Shaping an antibody against a helix of a bacterial VOC family protein

How does an antibody grip an exposed helix with little hydrophobic surface to offer? The site on this bacterial VOC family protein presents small alanines and one leucine among a histidine, a glutamine and charged residues, with two glutamates on the adjoining strand and loop. A binder has to cover the nonpolar patch while finding partners for the polar groups it takes out of water.

The target sequence: MIDHISISVRDLAHSTRFYHTVLATIGFDKLVERPDTTGFGKKYPEFWLNRRAQMEPVDGDSGVHIALRTTSKESVDRCHAAALQAGAESDGEPGFRPEYHASYYAAFVRDPDGNRIEVVSFVTDTD

The starting antibody Fv: VH: EVQLVESGGNLVQPGGSLRLSCEVSGFTGSKNYMSWVRQAPGQGLEWLSIIYTEDIASYAESVKDRFTISRPDSKNTLYLQMNSLRAEDTGTYFCARGPVSSPGQMDVWGQGTTVTVSS VL: DIQMTQSPSSLSASVGDRVTITCQASQDISNKLNWYQQKPGKAPKLLIYGASKLQTGVSSKFSGSGSGTHFTLTISSLQPEDIATYYCQQKHMGIISFGGGTKVEIK

Here is the predicted structure of the unmutated complex.
Amino acid sequence: MIDHISISVRDLAHSTRFYHTVLATIGFDKLVERPDTTGFGKKYPEFWLNRRAQMEPVDGDSGVHIALRTTSKESVDRCHAAALQAGAESDGEPGFRPEYHASYYAAFVRDPDGNRIEVVSFVTDTD
Amino acid sequence: EVQLVESGGNLVQPGGSLRLSCEVSGFTGSKNYMSWVRQAPGQGLEWLSIIYTEDIASYAESVKDRFTISRPDSKNTLYLQMNSLRAEDTGTYFCARGPVSSPGQMDVWGQGTTVTVSS
Amino acid sequence: DIQMTQSPSSLSASVGDRVTITCQASQDISNKLNWYQQKPGKAPKLLIYGASKLQTGVSSKFSGSGSGTHFTLTISSLQPEDIATYYCQQKHMGIISFGGGTKVEIK
């Protein structure tokens, strides 16, 4: 079990607004806000932003991404749309990825600093 | 091949309302983000609104309190509800679409529908 | 808001001339700039995206360059079918804005 994830961002205020909007689509709230860090989660802070004003943008070839599970195809679509509305770049349109798993439905974005975020749901016929 | 056809442009008095439609045809399997753009007679292009999902849309400041963009999920029709119309809303209204990966890259446009706001 | 300033507002050139149009952004927009052509009485047509990438089906006589705040559109050899108004356009934080346009004519 992963306890939490921390990522670095150059502009904490901007990234806090970005993730507040984006993570709300998968049921996360802003739970902690401090001068140099912001924490998001459902009950406990699981997704953290740490301010690093002098960082270089994350390299597109860094090999790191964070996949967040959500409960429906609609939530994946809304998360991707909210991210693009808030200034993200798409790094993979919402869609099925049968090469991973038959029910795997996901989208990928890059945040303002180049951090790669995936949102995924395992879609069933009854959903 | 995707086509966009606008309709609903008309002559309307100041303070009135009008609803524009944009029919999407040609290909139904693609999800696309769609915009409305207007052009006053002899003037440049002015972006008005973009819709991403049924619940998520953005508006230009000049229209955000008066115009509503919508696209019911079950239809290939985009709408623009325009209320409290003013003379400066006179112009040709285009719908346009961008790919989901790059919404601002408007690669398909309709031919436009004309709105005249006059007494 | 990001202001997009195009220059010149209009120009006249001879058939065969190289034509250059510029676009200035009020802040750094990286390479996130598109160019459109609008012929009289017609809808706009996308020419260039990402500052320099040619849209499918567009003649290679059109080219774009620049990044940051300064961008150019070049028509390598002006022809009568190129009479149009040209617009630059950017998208930032869900807001789209166009430049004021450059009207190109043949003298």

All structures and outcomes here are computer predictions, not measurements. Antibody residues are marked VH or VL and numbered sequentially along each chain, rather than by an antibody scheme.

At the start, VH Tyr33, Tyr52, Ile56 and Pro103 lie against the target helix. Three salt bridges surround them: VH Lys31 to target Asp77, VH Asp55 to target Arg78, and VL Lys32 to target Glu89. Each step mutates the working design, meaning the best so far, and is compared with it.

1. VH Y33L + VH S58Q + VL K32Y appears highly detrimental to predicted binding. In the working design, VH Tyr33 hydrogen-bonds to target His80 and rests on Ala81, VH Ser58 hydrogen-bonds to target Gln85, and VL Lys32 pairs with target Glu89. The mutations remove a hydroxyl-bearing ring, lengthen a polar side chain and erase a charge. The mutant cannot be placed reliably on the target, and the damage cannot be assigned to any one change.

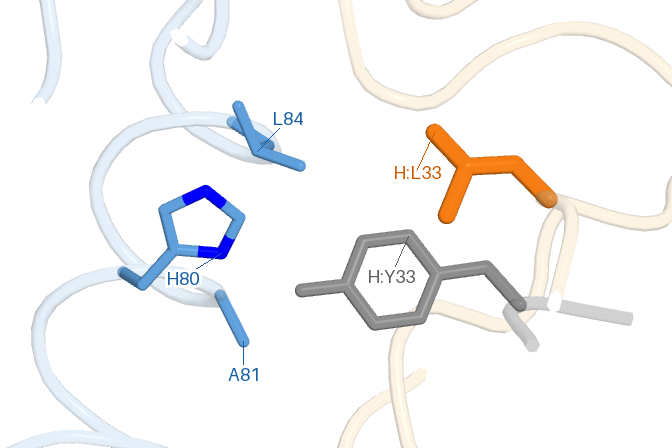
VH Y33L beside target His80, Ala81 and Leu84, with the old side chain gray, the new one orange and the target residues blue. In every panel, a dashed line is a polar contact in that particular model; the text goes by what most predictions agree on, which may be fewer bonds.

2. If VH I56H is made, binding is expected to be far poorer. VH Ile56 lies against target Arg78, Ala82 and Gln85, where a branched hydrocarbon can meet an alanine methyl and the carbon stems of longer side chains. No dependable complex emerges with histidine, whose flat, polar ring probably suits this surface badly.

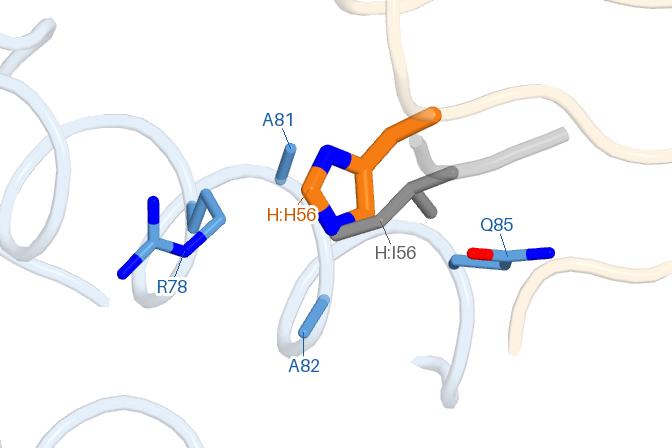
VH I56H with target Arg78, Ala81, Ala82 and Gln85.

3. The prediction is that VH S101G weakens binding. Serine and glycine alike only graze target Ser90 and Glu93. Elsewhere, VH Tyr33 loses its hydrogen bond to target His80 and gains contact with Leu84. Glycine may loosen CDR-H3 enough to shift its neighbours, and the working design keeps serine.

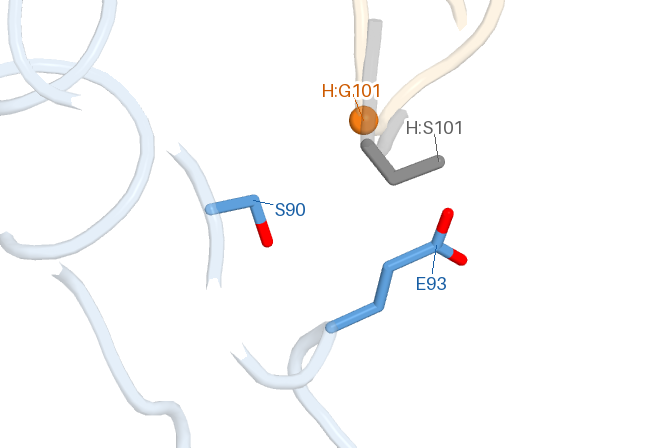
VH S101G near target Ser90 and Glu93.

4. If the antibody is mutated by VH Y52F, it is predicted to bind much less strongly. VH Tyr52 covers target Ala81, Leu84 and Gln85, whereas the mutant has no trustworthy placement. Phenylalanine lacks only the hydroxyl, so that group seems to matter. No hydrogen bond is assigned to it, however, and the contacts do not explain so large a loss.

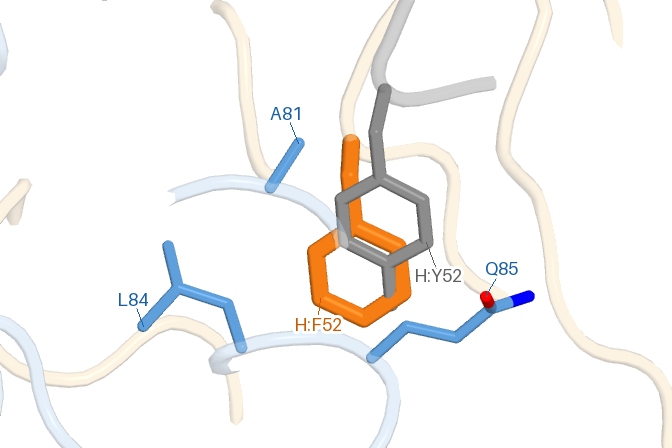
VH Y52F with target Ala81, Leu84 and Gln85.

5. VH P103L + VL G94R appears very harmful to modelled binding. VH Pro103 sits on target Leu84, and VL Gly94 just brushes target Gln85. Leucine gives up proline's backbone restraint, while arginine brings bulk and charge where there was no side chain. Either could disturb its CDR3 loop, but the mutant complex is too uncertain to tell.

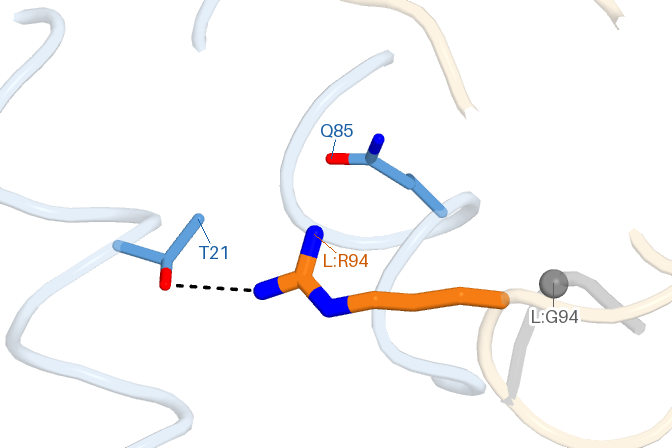
VL G94R with target Thr21 and Gln85.

6. With VH A57I + VH G98N + VH M106L, binding is predicted to be better. VH residue 57 hydrogen-bonds to target Gln85 through its backbone, so the bond survives the change to isoleucine. VH residues 98 and 106, in CDR-H3, make no lasting target contact before or after. The contacts do not explain the gain, which might come from better support of the loops. All three mutations enter the working design, with none singled out for credit.

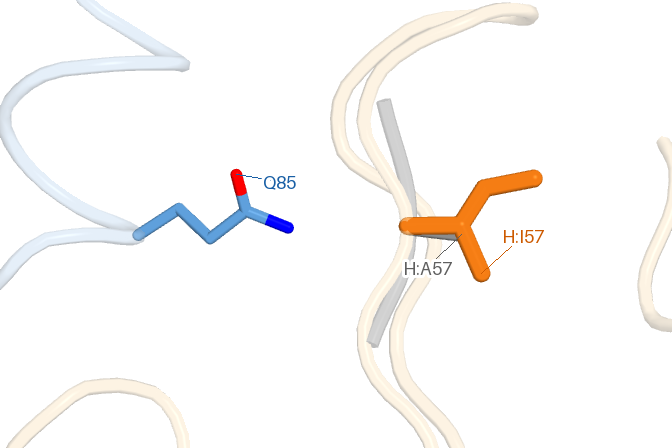
VH A57I beside target Gln85.

7. The expectation is that VH S101K leaves binding about unchanged. Serine now rests against target Glu93, and lysine does the same without forming a salt bridge. VH Asp55 gains packing against target Arg78, while VH Lys31 loses a hydrogen bond to target Tyr105. Placing opposite charges near each other does not guarantee a benefit, and serine stays.

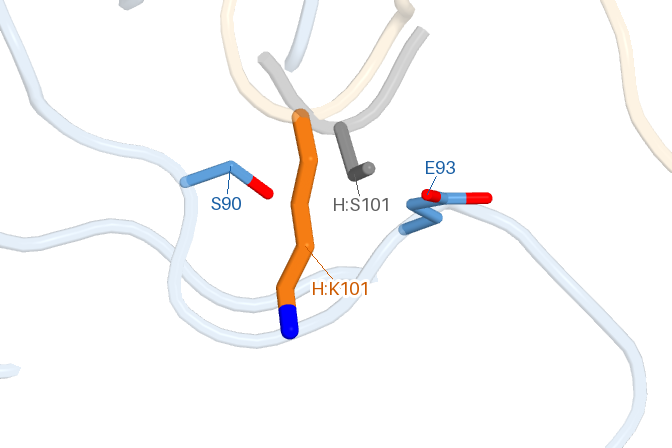
VH S101K near target Ser90 and Glu93.

8. If the working design takes VH D55S + VH I56L + VH S101K, it is expected to bind far less strongly. Serine cannot replace the salt bridge from VH Asp55 to target Arg78, and leucine moves the branch point of VH Ile56, which fits against target Arg78, Ala81, Ala82 and Gln85. The mutant finds no convincing position. Since S101K alone is tolerated beside target Glu93, suspicion falls on one or both CDR-H2 mutations.

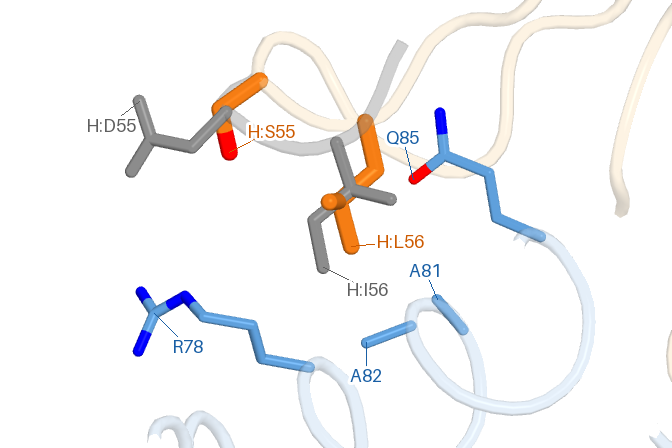
VH I56L and VH D55S with target Arg78, Ala81, Ala82 and Gln85.

9. VH N32P + VH E54K appears beneficial to predicted binding. Neither position touches the target consistently in either form, and VH Lys31 loses its hydrogen bond to target Tyr105, so direct contacts offer no explanation. Proline may stiffen CDR-H1 next to VH Tyr33, and exchanging glutamate for lysine may suit a site with several acidic residues. Both mutations are carried forward.

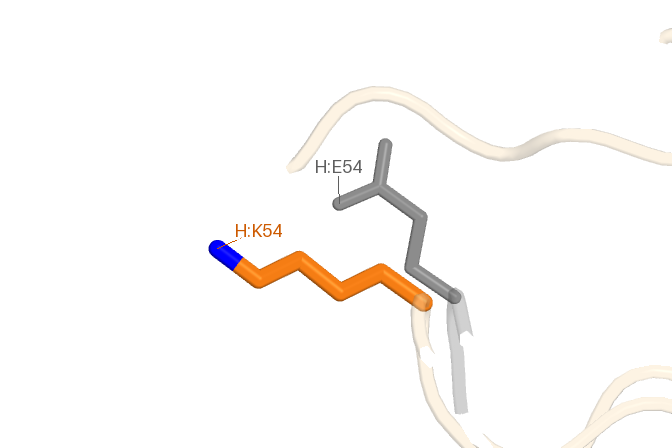
VH E54K, with no target residue close enough to be drawn.

10. If VH Y33R + VH Y52W + VH D55E is made, computed binding is much poorer. The two tyrosines share target Ala81, with VH Tyr33 also bonding to His80 and VH Tyr52 lying on Gln85, while VH Asp55 pairs with target Arg78. The mutant has no reliable arrangement. A charge over the nonpolar patch, a larger ring or a longer acid could each spoil the fit.

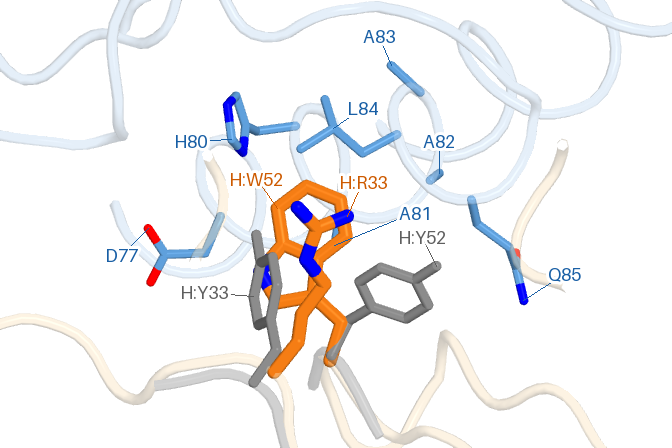
VH Y52W and VH Y33R, laid onto the earlier design's pose, with target Asp77 and His80 through Gln85.

11. The prediction for VH Y33L alone is that it greatly weakens binding. Leucine loses the hydrogen bond to target His80 and the contact with Ala81, and only skims Leu84. VH Thr53 also parts from target Arg78, and VH Ser101 loses packing and a hydrogen bond at target Glu93. New contacts, including VH Ser30 with target Glu93 and VH Val100 with target Leu84, do not compensate. Hydrophobicity alone seems no substitute for tyrosine's reach, ring and hydroxyl.

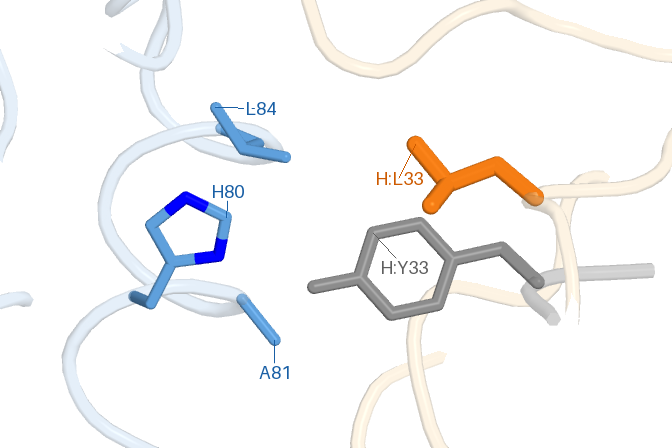
VH Y33L with target His80, Ala81 and Leu84.

12. If the antibody is mutated by VH T53S + VH D55V + VH S101D, it is predicted to bind much more weakly. VH Thr53 and Asp55 hold target Arg78 by packing and charge respectively, and the mutations take a methyl from one and the charge from the other. VH Ser101 hydrogen-bonds to target Glu93, which could repel an aspartate. These remain possibilities, since no credible complex forms in the model.

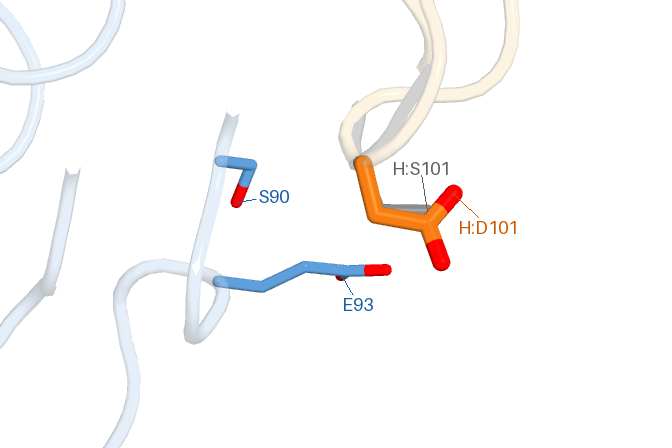
VH S101D near target Ser90 and Glu93.

13. VH Y33A + VL G94T appears detrimental to computed binding. Alanine keeps neither of the tyrosine's contacts with target His80 and Ala81. VL Gly94 by now shares a backbone-to-backbone hydrogen bond with target Gln85, whereas threonine merely grazes Gln85 and Ala86. VH Thr53 leaves target Arg78, and VH Ser101 trades contacts at target Glu93 for a backbone bond to Ser90. The loss fits a need for tyrosine at VH 33, although threonine may contribute.

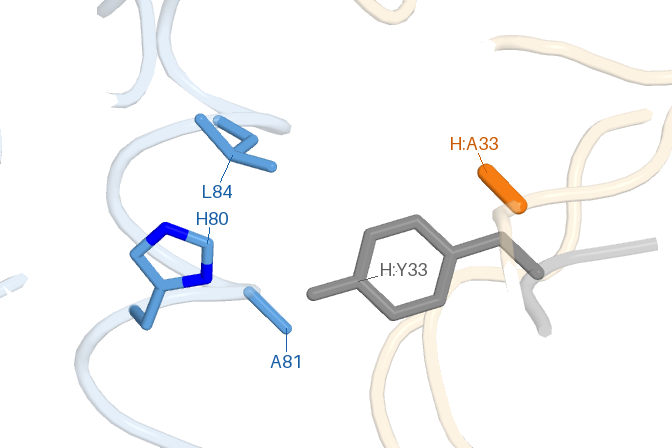
VH Y33A with target His80, Ala81 and Leu84.

14. With VH I56W + VL K32E, binding is expected to be far poorer. VH Ile56 fits against target Ala81, Ala82 and Gln85, where tryptophan is probably too large. Glutamate in place of VL Lys32 would face target Glu89 with a like charge instead of a salt bridge. The mutant's position is unresolved, and the two effects cannot be separated.

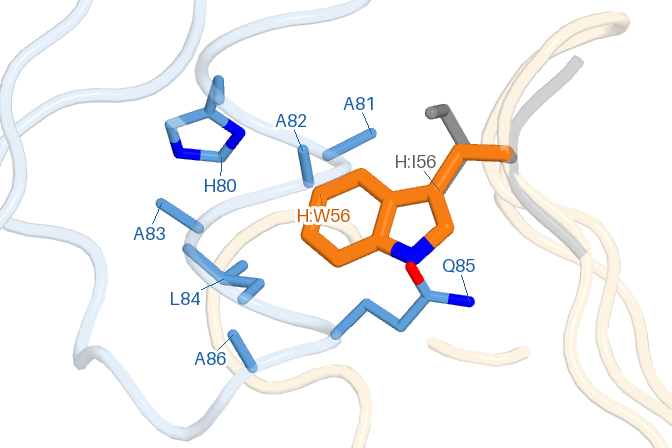
VH I56W, laid onto the earlier design's pose, with target His80 through Ala86.

15. The expectation is that VL K91L strengthens binding. VL Lys91 donates a hydrogen bond to the backbone of target Leu84, yet leucine makes no persistent target contact, and VL Met93 also loses its contact with target His14. These losses do not explain a gain. Perhaps shielding the lysine's charge from water costs more than its bond repays, or leucine packs better within the antibody. The mutation is kept.

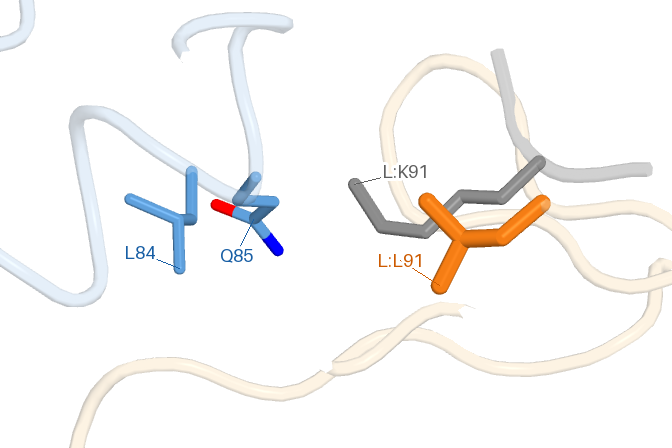
VL K91L near target Leu84 and Gln85.

The best design overall comes from step 15. It carries VH N32P + E54K + A57I + G98N + M106L and VL K91L, and is predicted to bind far better than the start, with a confidently modelled interface.

Its sequence: VH: EVQLVESGGNLVQPGGSLRLSCEVSGFTGSKPYMSWVRQAPGQGLEWLSIIYTKDIISYAESVKDRFTISRPDSKNTLYLQMNSLRAEDTGTYFCARNPVSSPGQLDVWGQGTTVTVSS VL: DIQMTQSPSSLSASVGDRVTITCQASQDISNKLNWYQQKPGKAPKLLIYGASKLQTGVSSKFSGSGSGTHFTLTISSLQPEDIATYYCQQLHMGIISFGGGTKVEIK

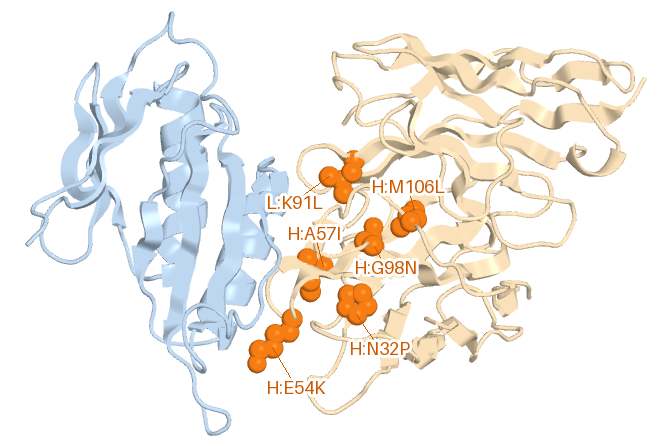
The whole final complex, with the target pale blue, the antibody pale orange and the side chains that differ from the start as orange spheres.

The predictions favor a binder that covers the helix with closely fitted side chains. They prefer tyrosine at VH 33 for target His80 and Ala81, tyrosine at VH 52 for Ala81 and Gln85, and isoleucine at VH 56 for Ala81, Ala82 and Gln85. Single mutations support each of these choices. They also favor, on the weaker evidence of combined mutations, VH Thr53 and Asp55 at target Arg78, VL Lys32 at target Glu89, and VH Pro103 on target Leu84. Target Gln85 is a hub for hydrogen bonds, involving VH Ser58 and the backbones of VH Ile57 and VL Gly94. At the rim, VH Val100 meets target Glu93 and VL Met93 meets target Ala86.

The predictions disfavor replacing either tyrosine, reshaping VH Ile56 or putting glycine at VH 101, and combinations that alter the salt bridges to target Arg78 or Glu89 fare badly. The modelled gains come from around this core, through side chains that in the final design make no sustained contact with the target.